# Mutations in a minibinder against ribosomal protein bL17

The target is the bacterial large ribosomal subunit protein bL17.

Target sequence: MRHQKAGRKLNRNASHRKAMFGNMVTSLIKHGRIETTEAKAKELRRFAEPTIAWAVRVAHIELKGRKQQTDDDKAKFVHAVRMARRVVKDKDALDKLFHEIGPGYLNRPGGYTRVLKTRHRRGDAAPMALVELLPGEVPKKKTAKKASKASAANKAKADAAGA

Starting binder: NSIEVWKVGGYYVVFLDFDDEDGEDEDIALPLFEDDPEGAPQYEKLVEKVSDELDKLSKEELIELVEKVKKELENQ

In silico complex, binder last:
Amino acid sequence: MRHQKAGRKLNRNASHRKAMFGNMVTSLIKHGRIETTEAKAKELRRFAEPTIAWAVRVAHIELKGRKQQTDDDKAKFVHAVRMARRVVKDKDALDKLFHEIGPGYLNRPGGYTRVLKTRHRRGDAAPMALVELLPGEVPKKKTAKKASKASAANKAKADAAGA
Amino acid sequence: NSIEVWKVGGYYVVFLDFDDEDGEDEDIALPLFEDDPEGAPQYEKLVEKVSDELDKLSKEELIELVEKVKKELENQ
Repeated sequence: MRHQKAGRKLNRNASHRKAMFGNMVTSLIKHGRIETTEAKAKELRRFAEPTIAWAVRVAHIELKGRKQQTDDDKAKFVHAVRMARRVVKDKDALDKLFHEIGPGYLNRPGGYTRVLKTRHRRGDAAPMALVELLPGEVPKKKTAKKASKASAANKAKADAAGA
Repeated sequence: NSIEVWKVGGYYVVFLDFDDEDGEDEDIALPLFEDDPEGAPQYEKLVEKVSDELDKLSKEELIELVEKVKKELENQ
């Protein structure tokens, strides 16, 4: 008998944890918050923060007019989607992540979640925590750049008038 | 092998999964169209055309086929 049997020797604990945290990230994206043990909340952030960062990284592309997007922009956007999809395997959650959540964090370099310790669960006294998405901003960040430029223009005009 | 199309943000993204050897992480994502709520029948055509060729074409040929069909749909 040959060694033809393909043994499936999965590290079940690692695969199970990855799938569990992927589902938790998905739920966090859909609902904005999730309650779990403090230990799981800390580990959840290790999955959630990089996943959200992919959407933030291309948020400026999502906010461009579709006619203004280059082929390079499209390639970068699709790459970010591919990377985030490794964790978020739900199409509605992934759409929300890139359409809504990412653009809300355009001016935030990181730290898209917070962990709030709540209480100890009765019985086993497990420390509990709430993981929340931080409030995003309304997508209007182009105005912030414009406002800064307008301020410089006003100063230049004032100087000219003073001559 | 399989093909899926998901709406993600302002794009429809094509996922081509080439793994029969347990490598589901090796899928290829390509941009398809700008966002269009009435675009679903066009994507069904794309999936149909590519699905017939999944077992027959190389990875590079399938990518070219998807791009070709995408351009055809954009010109309609």

All structures and effects on binding described here are computed predictions, not measurements.

## Round 1: E4D and F15Y

The starting binder is the first reference, the running best on which mutations are made. Its Glu4 (strand 1) grazes target Arg85, and its Phe15 (strand 2) rests on target Val81 and Arg85. With E4D and F15Y, it is predicted to bind worse. No reliable pose emerges; a hydroxyl may be unwelcome beside the nonpolar valine, but the two mutations cannot be separated.

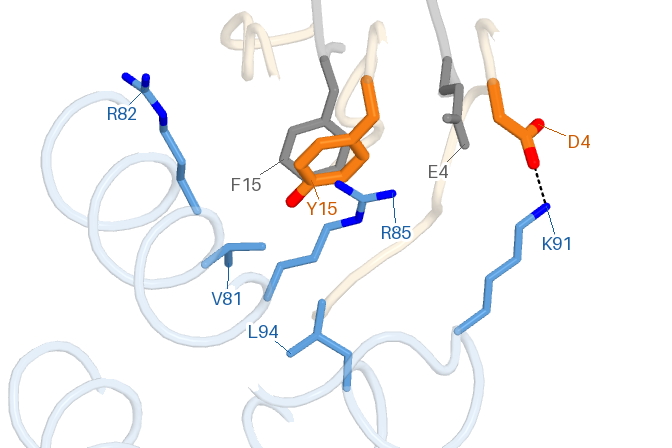
F15Y and E4D near target Val81, Arg85 and Leu94, with old side chains in gray, new ones in orange and target residues in blue. In every panel, a dashed line is a polar contact in that particular model; the description keeps to bonds found in a majority of the models.

## Round 2: V8W

V8W enlarges a strand 1 valine that sits against target Val81, Leu94 and Phe98. The mutation is predicted to diminish binding greatly. The binder cannot be placed with confidence, perhaps because this hydrophobic patch has no room for an indole.

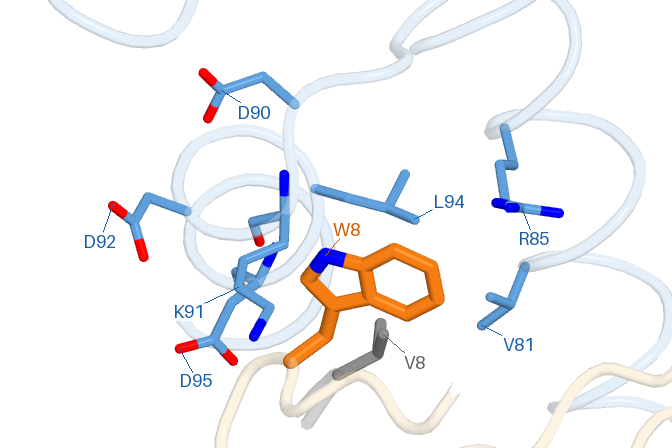
V8W, overlaid on the reference pose, near target Val81, Leu94 and Asp95.

## Round 3: W6D, K7E and F15Y

Alongside F15Y, two strand 1 residues turn acidic: Trp6, which lies across target Arg85, Lys89, Asp90, Lys91 and Leu94, and Lys7, which forms a salt bridge with target Asp95. This variant is predicted to bind far worse. Its pose is uncertain, though losing a broad ring and setting one acid beside another are both plausible costs.

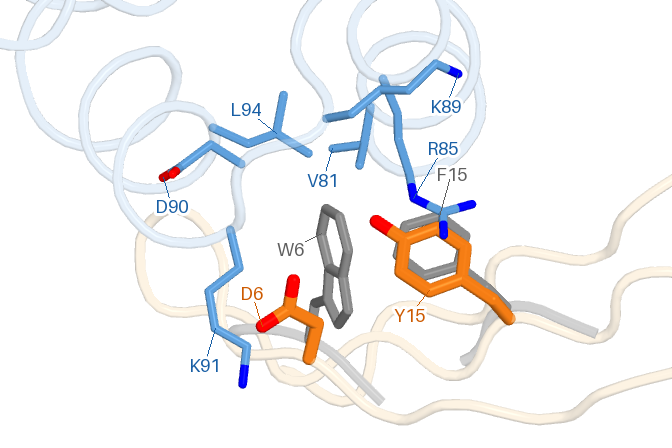
W6D and F15Y, overlaid on the reference pose, near target Val81, Arg85 and Lys91.

## Round 4: K7L, Y11V and F15Y

F15Y now accompanies K7L, which removes the charge facing target Asp95, and Y11V on strand 2. Binder Tyr11 hydrogen-bonds to target Gln69 and leans on Lys74 and Phe77. Together they are predicted to diminish binding sharply. No dependable pose shows why, but neither leucine nor valine can supply the original polar interactions.

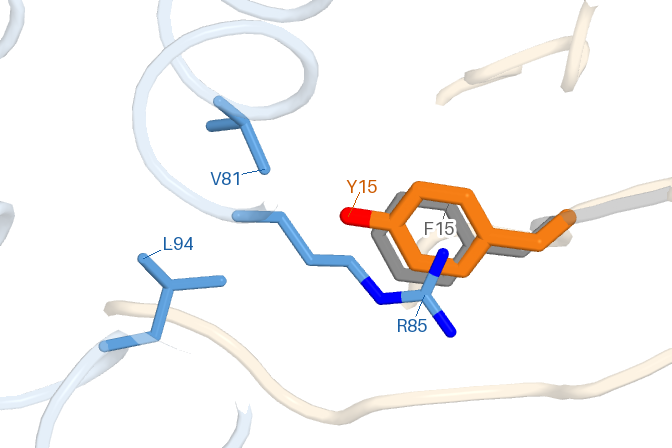
F15Y, overlaid on the reference pose, near target Val81, Arg85 and Leu94.

## Round 5: Y11W

Y11W enlarges the ring facing target Gln69, Lys74 and Phe77. Predicted binding is essentially unchanged, and the reference keeps tyrosine. Tryptophan preserves the packing and the hydrogen bond, suggesting that either aromatic donor suits this site.

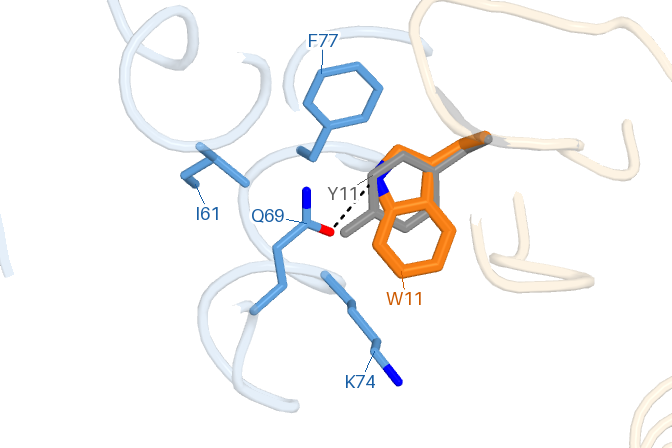
Y11W with target Ile61, Gln69, Lys74 and Phe77.

## Round 6: P31L

P31L replaces a strand 3 proline resting on target Val78. It is predicted to boost binding and enters the reference. Leucine retains that contact and also reaches target Lys74, probably covering more nonpolar surface; it may suit a strand better than proline, too.

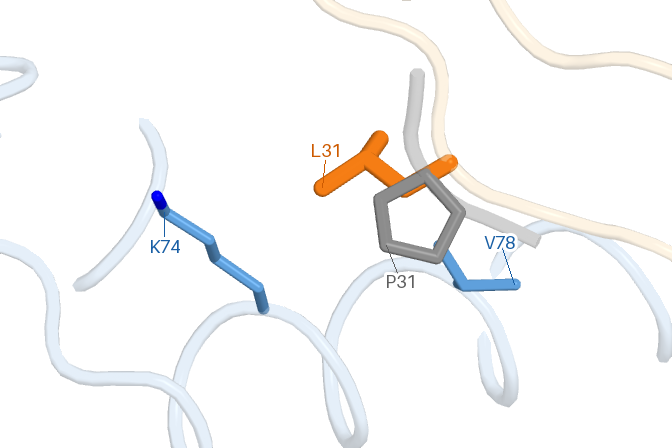
P31L with target Lys74 and Val78.

## Round 7: W6M and G10D

W6M replaces the broad strand 1 ring, and G10D a loop glycine whose backbone hydrogen-bonds to target Glu62 and Arg66. The resulting design is predicted to bind much worse. Methionine reaches only target Arg85 and Lys91, the aspartate meets Arg66 but lies close to Glu62, and binder Leu31 loses its contacts. Reduced packing and charge repulsion may both contribute.

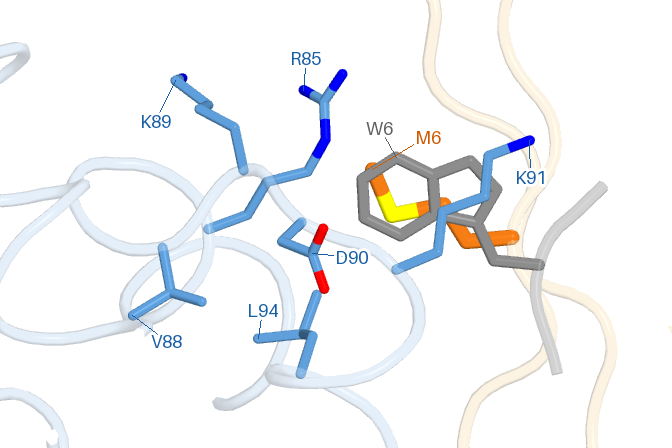
W6M with target Arg85, Lys89, Lys91 and Leu94.

## Round 8: G10Y

G10Y puts a ring on the same glycine, beside target Glu62 and Arg66. This is predicted to diminish binding. Tyrosine leans on Glu62, but both backbone hydrogen bonds disappear and the binder shifts, so the new packing apparently fails to repay the loss.

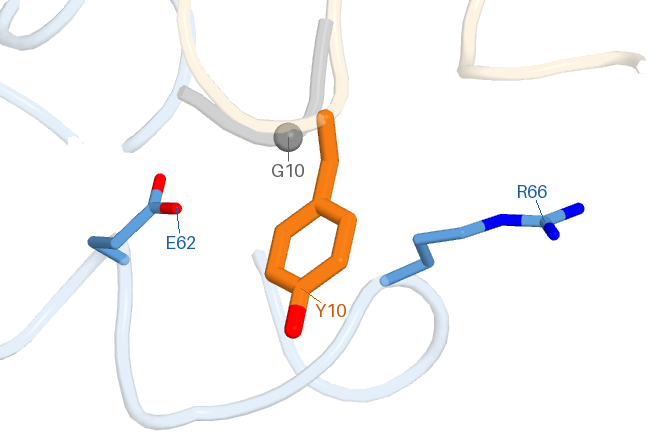
G10Y with target Glu62 and Arg66.

## Round 9: G10Y, F33G and D55N

G10Y returns with F33G (strand 3) and D55N (a loop), two positions without lasting target contact. The trio is predicted to boost binding and is carried forward. Binder Tyr10 now nestles against target Glu62, Gly65, Arg66 and His99, and the backbone of binder Asp35 hydrogen-bonds to that arginine. Given round 8, one or both companions seem to matter, possibly by letting the ring settle differently.

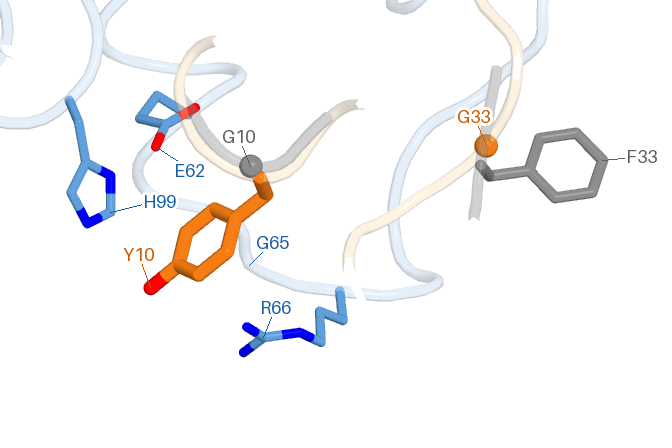
G10Y and F33G with target Glu62, Gly65, Arg66 and His99.

## Round 10: G9E, L30I and D35Q

In the binder's loops, Gly9 makes a backbone hydrogen bond to target Asp95, and Asp35 pairs with target Arg66; Leu30 on strand 3 skims target Val78. Mutating all three is predicted to diminish binding severely. The new glutamate hydrogen-bonds to target His99 but sits near the acids Glu62 and Asp95, and binder positions 7 and 35 lose their salt bridges. Poor charge matching is a likely cause.

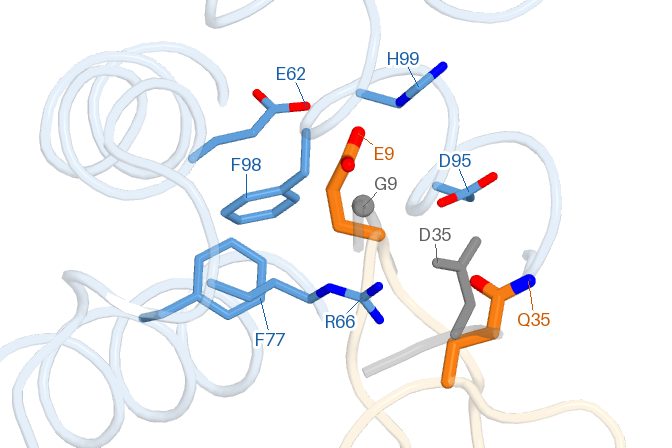
G9E and D35Q with target Glu62, Arg66, Asp95 and His99.

## Round 11: Y10D

Y10D removes the ring lying against target Glu62, Gly65, Arg66 and His99. The binder is then predicted to bind far worse. Aspartate gains a backbone hydrogen bond to Glu62 and a salt bridge to target Lys141, yet lost packing and repulsion from Glu62 probably outweigh both.

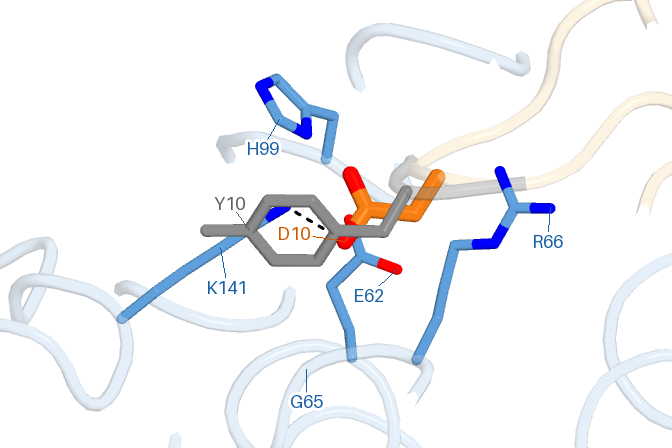
Y10D with target Glu62, Arg66, His99 and Lys141.

## Round 12: E4Q, Y11L and D17E

Binder Glu4 grazes target Arg85, with which binder Asp17 (strand 2) forms a salt bridge, while binder Tyr11 engages target Gln69 and Phe77. With all three replaced, the design is predicted to bind worse. In a shifted pose, the glutamine hydrogen-bonds to Arg85 and the glutamate pairs with target Arg85 and Lys89, but the leucine meets only target Lys74. The added polar contacts may not make up for the missing ring.

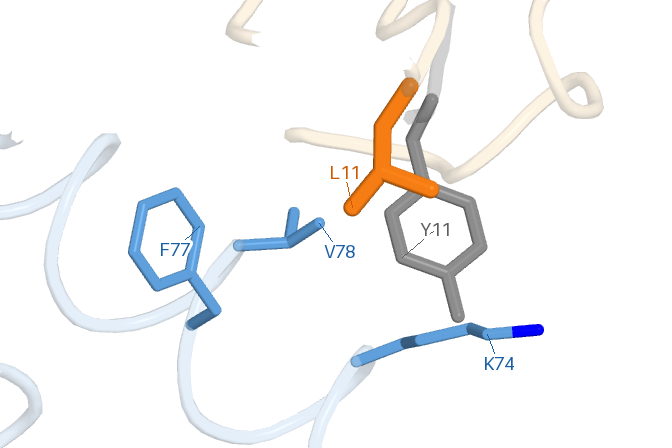
Y11L, with the reference binder overlaid on the new pose, near target Lys74, Phe77 and Val78.

## Round 13: D35V and P41K

D35V replaces the loop aspartate held to target Arg66 by a salt bridge and a backbone hydrogen bond; P41K alters a helix 1 position with no stable target contact. The pair is predicted to boost binding, and both join the reference. Valine only brushes Arg66 and lysine finds no steady partner, so the contacts leave the gain unexplained.

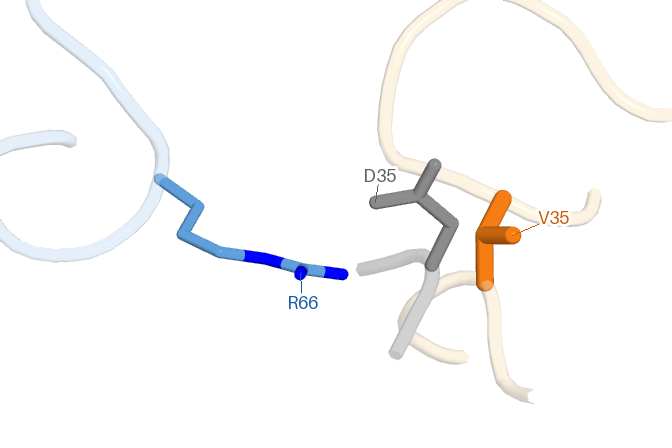
D35V with target Arg66.

## Round 14: L30Y

L30Y enlarges the strand 3 residue that skims target Val78. On its own, it is predicted to diminish binding greatly. Tyrosine makes equally little contact, while binder Asp25 loses target Arg86 and binder Asp27 picks up target Arg82 and Arg85. The cost may be indirect, arising within the binder's own structure.

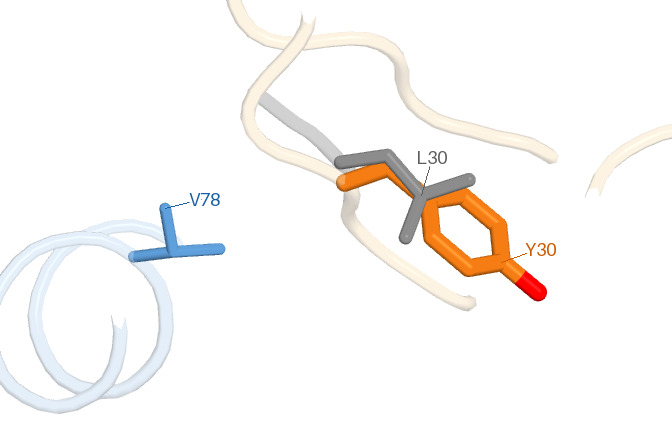
L30Y with target Val78.

## Round 15: V13I, V14L and K70I

On binder strand 2, Val13 lightly touches target Val78; binder Val14 and Lys70 (helix 2) have no persistent target contact. The triple mutant is predicted to bind much worse. Its Ile13 lies against target Val78 and Val81, while the other two stay off the target. Crowding or a disturbed fold is possible, but no single mutation can be blamed.

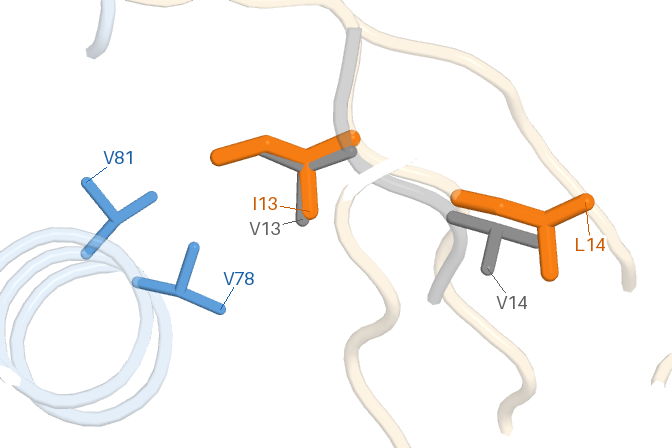
V13I and V14L with target Val78 and Val81.

## Round 16: K7P, L65F and V69T

K7P replaces the lysine paired with target Asp95, while L65F and V69T alter helix 2, outside the interface. These mutations are predicted to diminish binding. Proline hardly reaches Asp95, so the lost salt bridge is a plausible cause, though the helix changes may contribute.

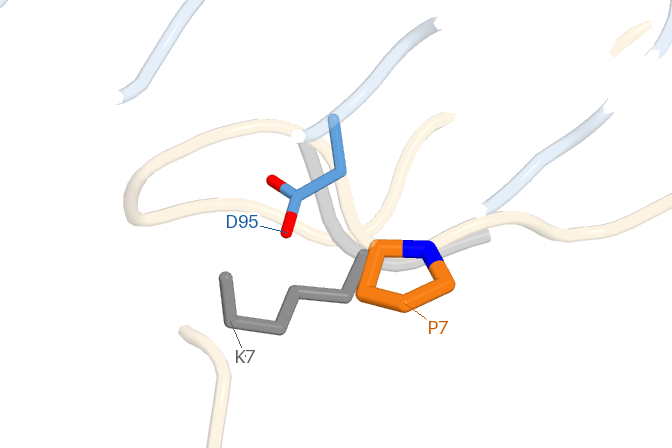
K7P with target Asp95.

## Round 17: E24Q

E24Q neutralizes a loop glutamate paired with target Lys18. The variant is predicted to bind about as well as the reference, which stays in place. Glutamine rests on target Arg86 instead, suggesting that this salt bridge is dispensable.

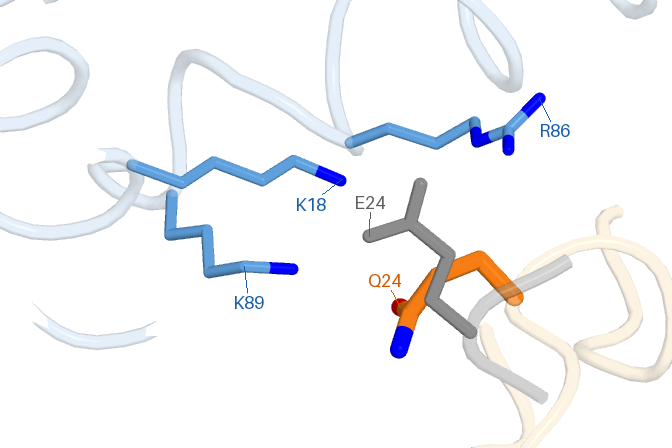
E24Q with target Lys18, Arg86 and Lys89.

## Round 18: V13I, I28V and L30Y

Binder Val13 and Leu30 both graze target Val78, and binder Ile28 (strand 3) grazes target Arg82. Changing them together is predicted to diminish binding steeply. The new Ile13 again meets target Val78 and Val81, while the other two contacts remain faint. Judging by round 14, L30Y could be enough to explain the loss.

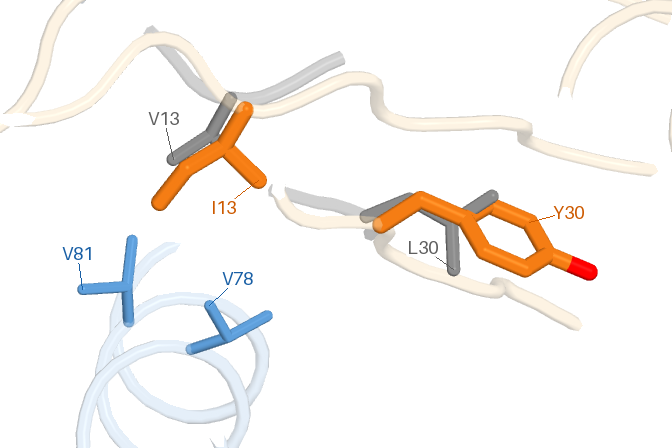
V13I and L30Y with target Val78 and Val81.

## Round 19: I3F and L65F

Phenylalanine replaces binder Ile3 (strand 1) and Leu65 (helix 2), neither in regular contact with the target. This design is predicted to bind far worse. Neither ring joins the interface, so the contacts offer no clear reason; extra bulk may strain the fold.

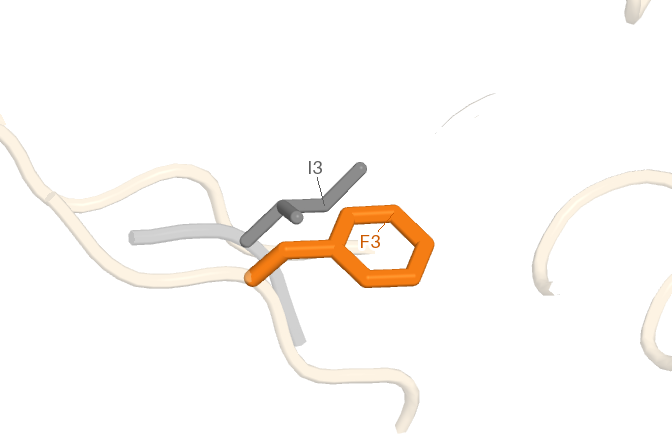
I3F, with no target residue near enough to be drawn.

## The resulting design: G10Y, P31L, F33G, D35V, P41K and D55N

The best design overall comes from round 13 and includes the mutations of rounds 6 and 9. It is predicted to bind far better than the starting binder, with a confidently modelled interface.

Final binder: NSIEVWKVGYYYVVFLDFDDEDGEDEDIALLLGEVDPEGAKQYEKLVEKVSDELNKLSKEELIELVEKVKKELENQ

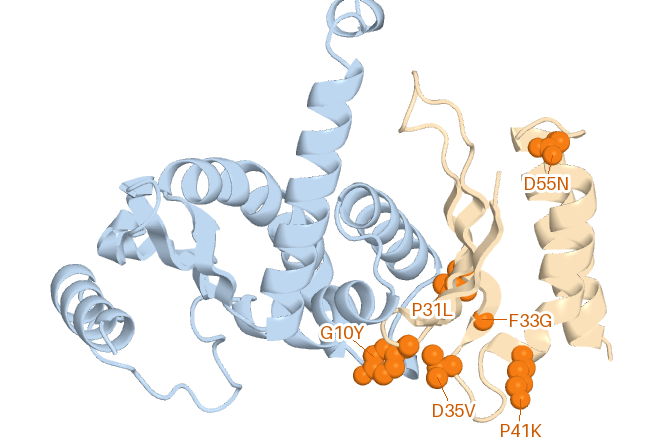
The final complex, with the target in pale blue, the binder in pale orange and side chains that differ from the start as orange spheres.

## What bL17 wants from a binder

The predictions favor a sheet that lays aromatic and aliphatic side chains on the target's helices. Binder Trp6 spreads over target Arg85 and Lys89 to Lys91, a compact Val8 fits target Phe77, Val81 and Phe98, and binder Phe15 covers target Val81 and Arg85. Position 11 accepts tyrosine or tryptophan, each bonding to target Gln69, and leucine at 31 spans target Lys74 and Val78. Tyrosine at 10 is favored in the context of F33G and D55N, but not alone.

Around this core, binder Lys7 pairs with target Asp95, and binder Asp17 and Asp25 with target Arg85 and Arg86, whereas the salt bridges from positions 24 and 35 appear expendable. The predictions argue against acids at binder positions 7, 9 and 10, near target Glu62 and Asp95, most clearly at 10. They also disfavor tryptophan at 8, tyrosine at 30 and, on the evidence of combined mutations only, smaller residues at 6 or 11, tyrosine at 15 and bulkier hydrophobic residues away from the interface.